# A nanobody interface on a DUF7673 family protein

An aspartate at the end of a helix marked the modelled binding site on this target, a DUF7673 family protein from Gammaproteobacteria. The sequence used may represent one domain of the protein.

Target sequence: MATQPNQQSNRKQAQALVRSLVDLAMGDTGAASAAAQVLLSCYDGSSFHLCIRDMCVLDKQHYQAALLLINLRVLDGIEPQELFDDYKLFPKIAERWKDHLHYQVRGNDHG

Starting nanobody (VHH): QVQLQESGGGLVQPGGSLRLSCAASGSTFNINRMGWYRQVPGKERELVATIGNLGVTLFADSARGRFTISRGNAKNTVYLQMNNLKPEDTAVYYCWSRSRTSPDEGTWGQGTQVTVSS

In silico complex, binder last:
Amino acid sequence: MATQPNQQSNRKQAQALVRSLVDLAMGDTGAASAAAQVLLSCYDGSSFHLCIRDMCVLDKQHYQAALLLINLRVLDGIEPQELFDDYKLFPKIAERWKDHLHYQVRGNDHG
Amino acid sequence: QVQLQESGGGLVQPGGSLRLSCAASGSTFNINRMGWYRQVPGKERELVATIGNLGVTLFADSARGRFTISRGNAKNTVYLQMNNLKPEDTAVYYCWSRSRTSPDEGTWGQGTQVTVSS
Repeated sequence: MATQPNQQSNRKQAQALVRSLVDLAMGDTGAASAAAQVLLSCYDGSSFHLCIRDMCVLDKQHYQAALLLINLRVLDGIEPQELFDDYKLFPKIAERWKDHLHYQVRGNDHG
Repeated sequence: QVQLQESGGGLVQPGGSLRLSCAASGSTFNINRMGWYRQVPGKERELVATIGNLGVTLFADSARGRFTISRGNAKNTVYLQMNNLKPEDTAVYYCWSRSRTSPDEGTWGQGTQVTVSS
């Protein structure tokens, strides 16, 4: 039986690209909210909604990472937290952003 | 709906190997990820390994390096090759799948017992 030579390599690539979005989301730059919206919409899409305009503020590298994450969520059935061993990572991102979305392109919090 | 049927469990000595199989039937075209979880009585189910349509695999740390996951060609079948088995691998192993039509939920098989003891 032939070995499966790139299984770990594919996961590590995906993890690295999604981690770059995590690092952006946890920073203080103007694109942090966009990265958070991408990540959280893939993590908990019933609560967090991405619109295409959110992605416009991402630089090329982070835009490409966002596209990969969307492909993983939609086509490969991976939620982004599943790429990491730290089960508290995505709840922490969600907690940071639930009350402090600086860029709410998709809608406003209204009653 | 998707139905999952596991096979290949059993009793094996420490250091041995087993190969688990899972066949999906029903509305299988929308399956985008399949794999295995396991459960020791009194504990929560835990990930063992999953593989998706793009070929990305996920492994628990305890399985990494010892277990291999693969899918059958054109068939909705997933295999778990478990090598160098240890007593702590003893558990009920459940096949699991995720579908695009129920993207937040998984479907579970009935489970197959794996027992590693001398």

Residues were numbered sequentially along each chain, not by an antibody convention. All structures and binding effects were calculated, and would need to be confirmed by experiment.

In the starting model, the aspartate, target Asp76, formed a salt bridge with binder Arg33 in CDR1 and hydrogen bonds with the backbone of CDR2. Binder Leu54 and Leu58 lay against surfaces on either side of it, and Arg98 in CDR3 paired with target Glu82. Each trial applied edits to the template, meaning the best design up to that point.

## CDR2 and the surrounding loops

In trial 1, N53W+L54V+G55D+L58V was predicted to be strongly deleterious. No reliable binding geometry emerged, so new contacts could not be assigned. In the template, the backbones of binder Asn53 and Leu54 had bonded to target Asp76, with Gly55 nearby. Added bulk and negative charge may have disrupted this turn, although no single edit could be blamed.

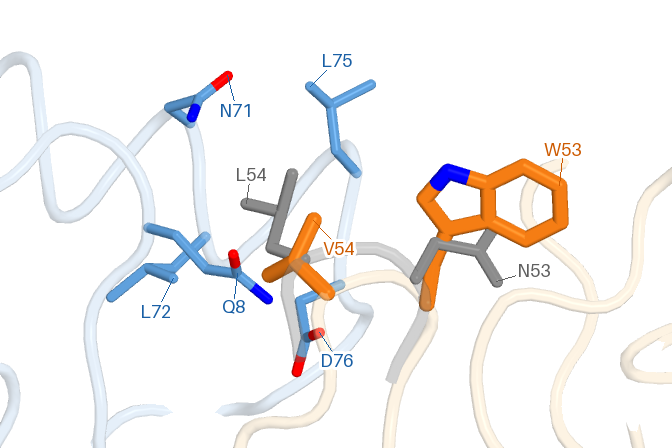
Binder edits L54V and N53W near target Asn71, Leu75 and Asp76, with old side chains in gray, new ones in orange and target residues in blue. Dashes in these pictures mark polar contacts in a single prediction; the text counts only contacts that most of the models share.

The calculation favored N30D+I51L+R100M+G106R in trial 2, and this variant became the template. Binder Met100 packed against target Val74, which the arginine had only grazed, a plausible gain from matching nonpolar side chains. The other edited residues made no persistent target contact. Elsewhere, binder Leu54 reached target Leu72 and the binder Val56 backbone bonded to target Asp76, while binder Asp104 lost its salt bridge with target Arg73.

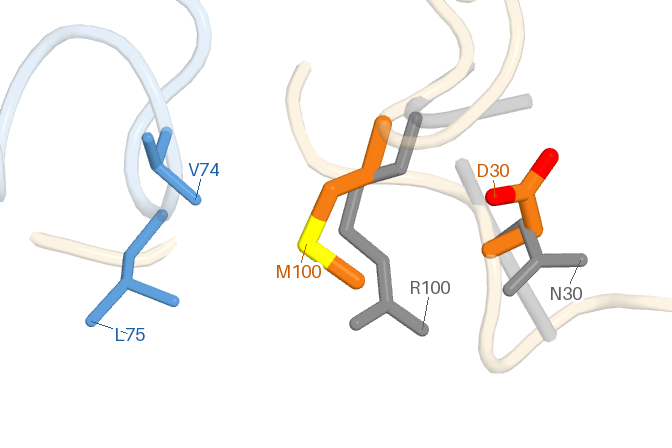
Binder edits R100M and N30D, shown with target Val74 and Leu75.

Trial 3, L54Y+V56T+F59D+P103S, was strongly disfavored. Binder Tyr54 still met target Leu75 but lost the leucine's contacts with Asn71 and Leu72, suggesting that the ring fitted poorly. Binder Thr56 added a hydrogen bond to target Asp76, yet the nanobody shifted and its Asn32 lost hold of the target Val74 backbone. The added polar contacts apparently did not compensate.

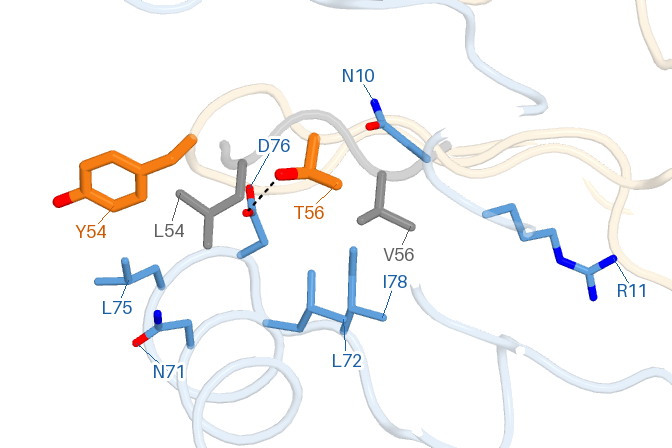
Binder edits V56T and L54Y beside target Leu72, Leu75, Asp76 and Ile78.

## Contacts at the N-terminal helix and Val74

In trial 4, T57A+S99L was predicted to be beneficial and was carried forward. Binder Ala57 stayed against target Gln7 but gave up the threonine's hydrogen bond to that residue's backbone. Neither serine nor leucine at binder position 99 engaged the target consistently. The contacts did not explain the gain, but they suggested that the hydrogen bond was dispensable.

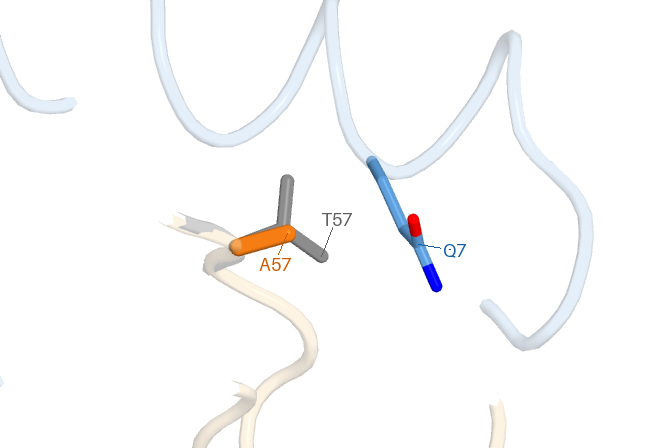
Binder edit T57A next to target Gln7.

The calculation strongly disfavored L51Y+A57L in trial 5. Binder Leu57 still packed against target Gln7, whereas Tyr51 kept only a marginal contact with it. Backbone hydrogen bonds from binder Gly55 to target Asn10 and from binder Val56 to target Asp76 disappeared, as did packing between binder Leu58 and target Ile78. The larger side chains may have displaced the CDR2 turn.

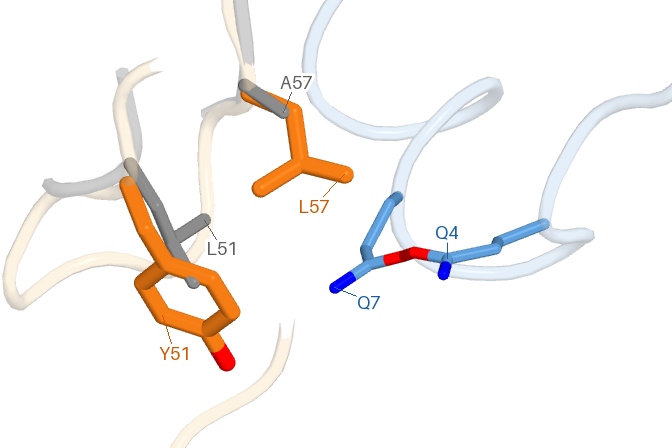
Binder edits A57L and L51Y with target Gln4 and Gln7.

Trial 6 tested D30N+L51I+M100R+T101G, which was predicted to be deleterious. It largely reversed trial 2: binder Arg100 only skimmed target Val74, Ile51 loosened from target Gln7, and the Val56 backbone released target Asp76. The salt bridge between binder Asp104 and target Arg73 returned without rescuing the variant. Together, the two trials supported Asp30, Leu51 and Met100 as a group in the binder.

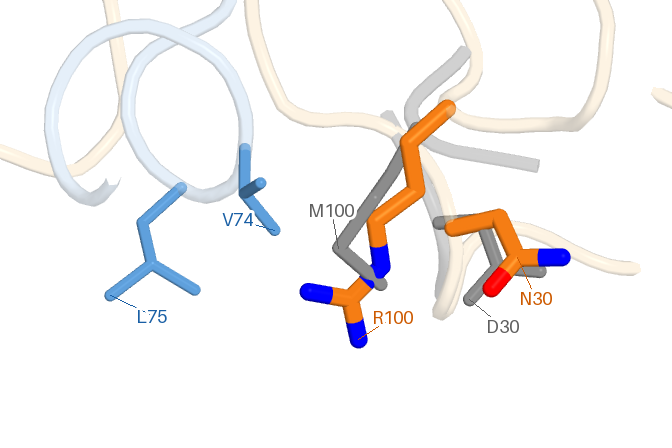
Binder edits M100R and D30N, shown with target Val74 and Leu75.

## The acidic loop and the flanks of CDR2

For A57Q+R98N, in trial 7, the predicted effect was strongly deleterious, and the nanobody could not be placed with confidence. Binder Arg98 had bonded to the backbone of target Gly77 and rested against Glu79. Asparagine lacked both the reach and the positive charge suited to this acidic loop. Crowding by binder Gln57 near target Gln7 was another possible cause.

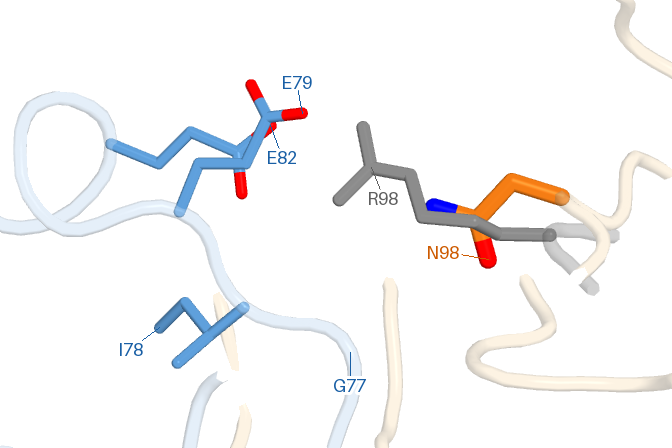
Binder edit R98N near target Gly77, Glu79 and Glu82, with the variant superimposed on the template's pose.

Trial 8 combined L51I+G52R+A57G+F59L and was heavily disfavored by the calculation. It yielded no dependable complex. Binder positions 51, 57 and 59 had all bordered target Gln7, while Gly52 lay close to target Asp76. Arginine offered a complementary charge there, but may not have fitted a site previously occupied by glycine. The edits could not be assessed separately.

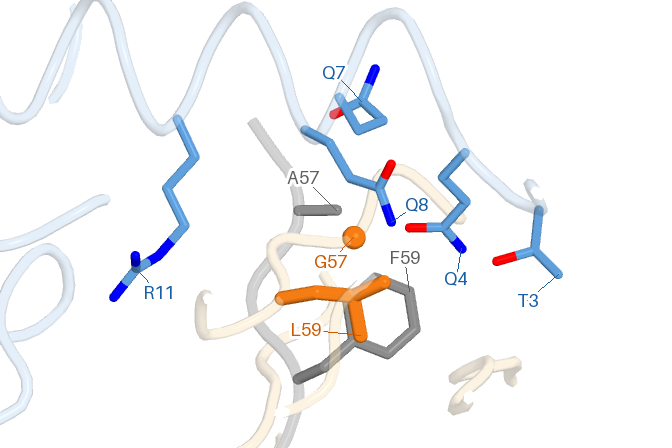
Binder edits F59L and A57G along target Gln4, Gln7, Gln8 and Arg11.

In trial 9, N32H+L51T was predicted to be markedly deleterious. Binder His32 kept the hydrogen bond to the target Val74 backbone and added another to Gly77, while binder Thr51 lost contact with target Gln7. The pose moved, separating binder Leu54 from target Leu72 and breaking the binder Gly55 backbone bonds to target Asn10 and Asp76. The local gain in CDR1 seemed to be outweighed by losses in CDR2.

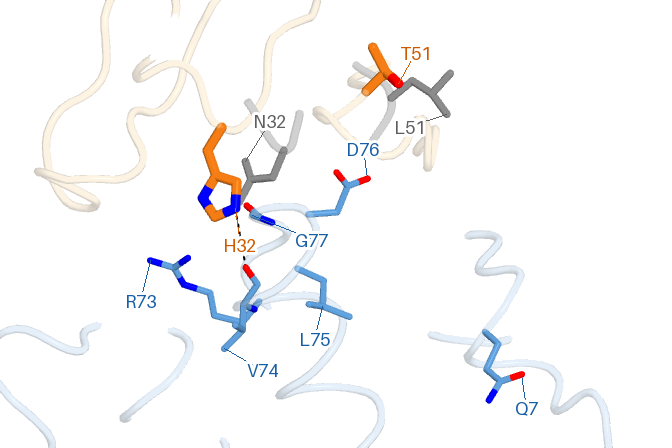
Binder edits N32H and L51T with target Gln7, Val74, Asp76 and Gly77.

## The CDR2 turn around Asp76

N53G+L58F, examined in trial 10, was strongly disfavored and gave no credible pose. Binder Asn53 had bonded to target Asp76 through its backbone, which glycine could also do in principle, though with greater flexibility. Binder Leu58 had lain against target Ile78 and Glu82, where a rigid aromatic ring may have been hard to accommodate.

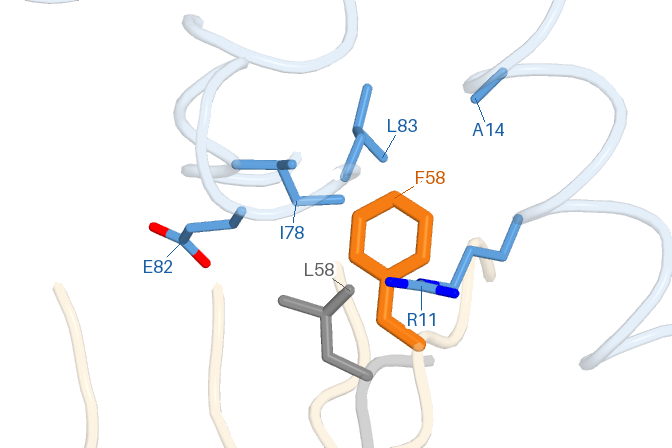
Binder edit L58F beside target Arg11, Ile78, Glu82 and Leu83.

In trial 11, N53D+A57G was favored by the calculation and became the template. Binder Asp53 preserved the backbone bond to target Asp76 despite their like charges, perhaps because aspartate, like asparagine, suits tight turns. Binder Gly57 only brushed target Gln7, Gln8 and Arg11, while neighboring Leu58 gained packing against that arginine. Removing a side chain may have let the strand settle closer. A57G had also appeared in trial 8, so its value could not be judged apart from the accompanying edits.

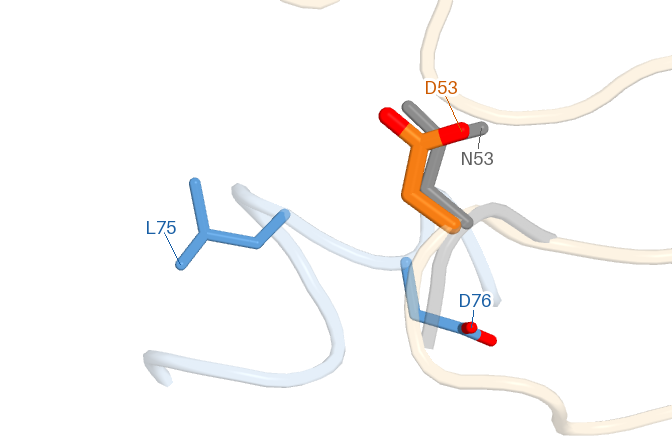
Binder edit N53D next to target Leu75 and Asp76.

## The Leu72–Leu75 surface and adjacent contacts

Trial 12 introduced L54N+M100F+P103Y+D104T, with a strongly deleterious predicted effect. Binder Asn54 formed a hydrogen bond with target Asp76 but abandoned the leucine's packing against Asn71, Leu72 and Leu75. Binder Phe100 made only slight contact with target Val74. In the shifted pose, binder Asn32 lost its contacts and Arg98 approached the like charge of target Arg73. Loss of nonpolar packing was a likely contributor.

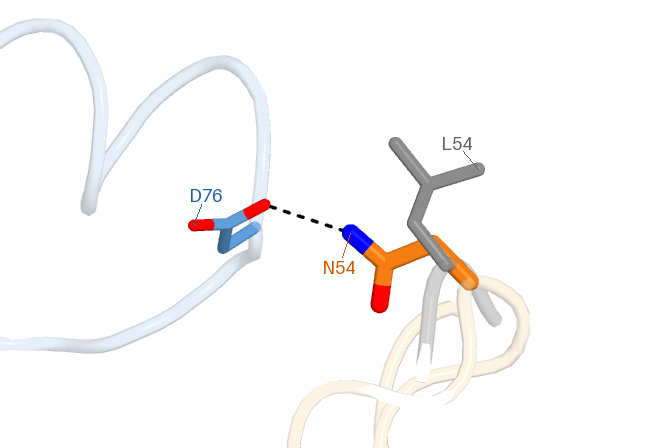
Binder edit L54N near target Asp76, with the template superimposed on the new pose.

The calculation weighed heavily against N32Y+R33H+L54W+F59Q in trial 13. Binder His33 bonded to the target backbone at Val74, Leu75 and Gly77, but lacked the arginine's salt bridge with Asp76. Binder Tyr32 lost the hydrogen bond to target Val74, and binder Trp54 packed only against target Leu75. The nanobody moved, and backbone bonds from its Asp53 and Gly55 were lost. These rings appeared unable to reproduce the original fit around target Asp76.

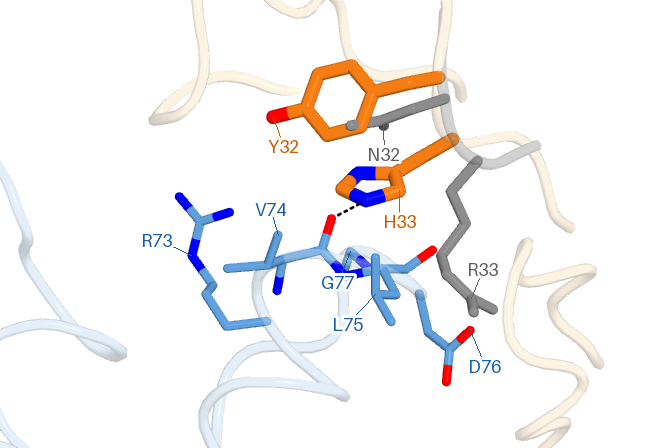
Binder edits R33H and N32Y with target Val74, Leu75, Asp76 and Gly77, with the template superimposed on the new pose.

In trial 14, D53S+L54F+V56A+G57S was predicted to be severely deleterious, and no reliable complex was obtained. Binder Val56 had nestled among target Asn10, Arg11, Asp76 and Ile78, a space that alanine would fill less completely. Binder Phe54 also replaced the leucine with a ring, as in trials 3 and 13. Either edit, or those flanking them, could have disturbed the turn.

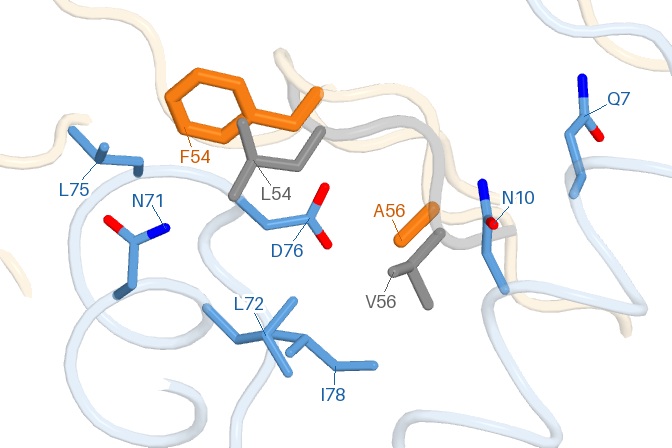
Binder edits V56A and L54F near target Asn10, Leu72, Leu75, Asp76 and Ile78, with the variant superimposed on the template's pose.

Trial 15, D53K+V56H, was strongly disfavored by the calculation, leaving the binding geometry unresolved. Lysine might have seemed a natural partner for target Asp76, but binder position 53 had engaged that residue through its backbone. Histidine was also larger and more polar than the valine it replaced beside target Ile78. The shape of the turn may have mattered more than charge complementarity.

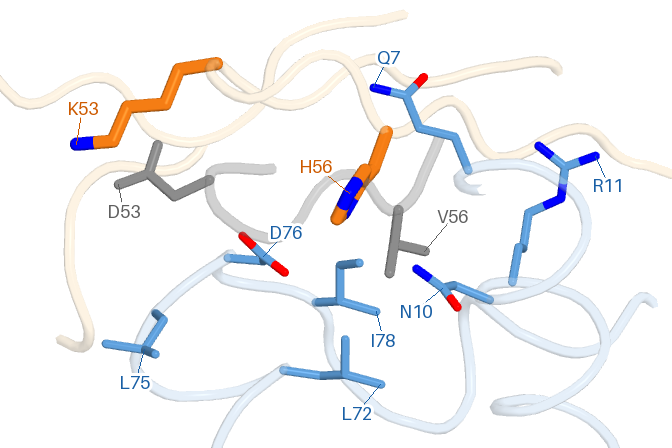
Binder edits V56H and D53K with target Asn10, Arg11, Asp76 and Ile78.

In trial 16, L54M+L58V was predicted to be about neutral, and the template was retained. Binder Met54 lost contact with target Asn71 but kept the packing against Leu72, Leu75 and Asp76, together with the backbone hydrogen bond. A flexible nonpolar chain could apparently stand in for leucine. Binder Val58 scarcely reached target Ile78 and Glu82, suggesting that close packing there was less critical and that L58V alone was unlikely to explain trial 1.

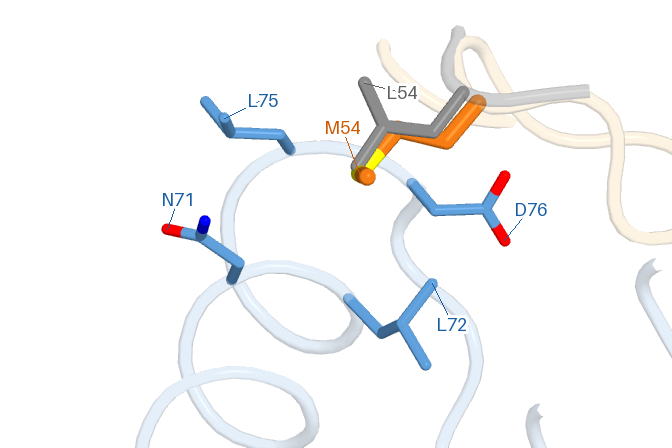
Binder edit L54M against target Asn71, Leu72, Leu75 and Asp76.

## The resulting interface

The best design was the template from trial 11, carrying N30D+I51L+N53D+T57G+S99L+R100M+G106R relative to the start. The calculation strongly favored it over the starting nanobody and modelled its interface with confidence.

Final nanobody: QVQLQESGGGLVQPGGSLRLSCAASGSTFDINRMGWYRQVPGKERELVATLGDLGVGLFADSARGRFTISRGNAKNTVYLQMNNLKPEDTAVYYCWSRLMTSPDERTWGQGTQVTVSS

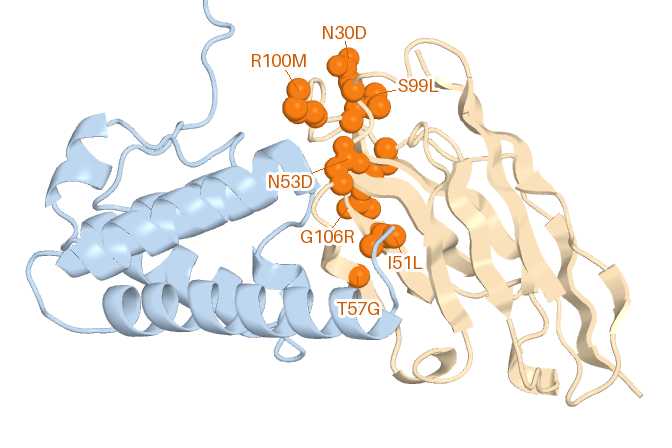
The final complex, with the target in pale blue, the binder in pale orange and side chains differing from the start as orange spheres.

The predictions favored a binder that enclosed target Asp76 with the backbone of CDR2 positions 53 to 56 and a salt bridge from Arg33. Binder Asn32 secured the target Val74 backbone, and the long, positive Arg98 paired with target Glu79 and Glu82. Aspartate or asparagine suited binder position 53, with glycine retained at 52 and 55 and glycine or alanine at 57.

Around this polar center, the calculation favored aliphatic side chains: leucine or methionine at binder position 54 against target Leu72 and Leu75, valine at 56 and leucine at 58 against target Ile78, leucine at 51 beside target Gln7, and methionine at 100 on target Val74. Because the edits were tested in groups, these preferences remained inferences. The predictions argued against aromatic or polar replacements at position 54, added bulk elsewhere in the CDR2 turn, removal of Arg33 or Arg98, and new hydrogen bonds that came at the cost of the existing fit around target Asp76.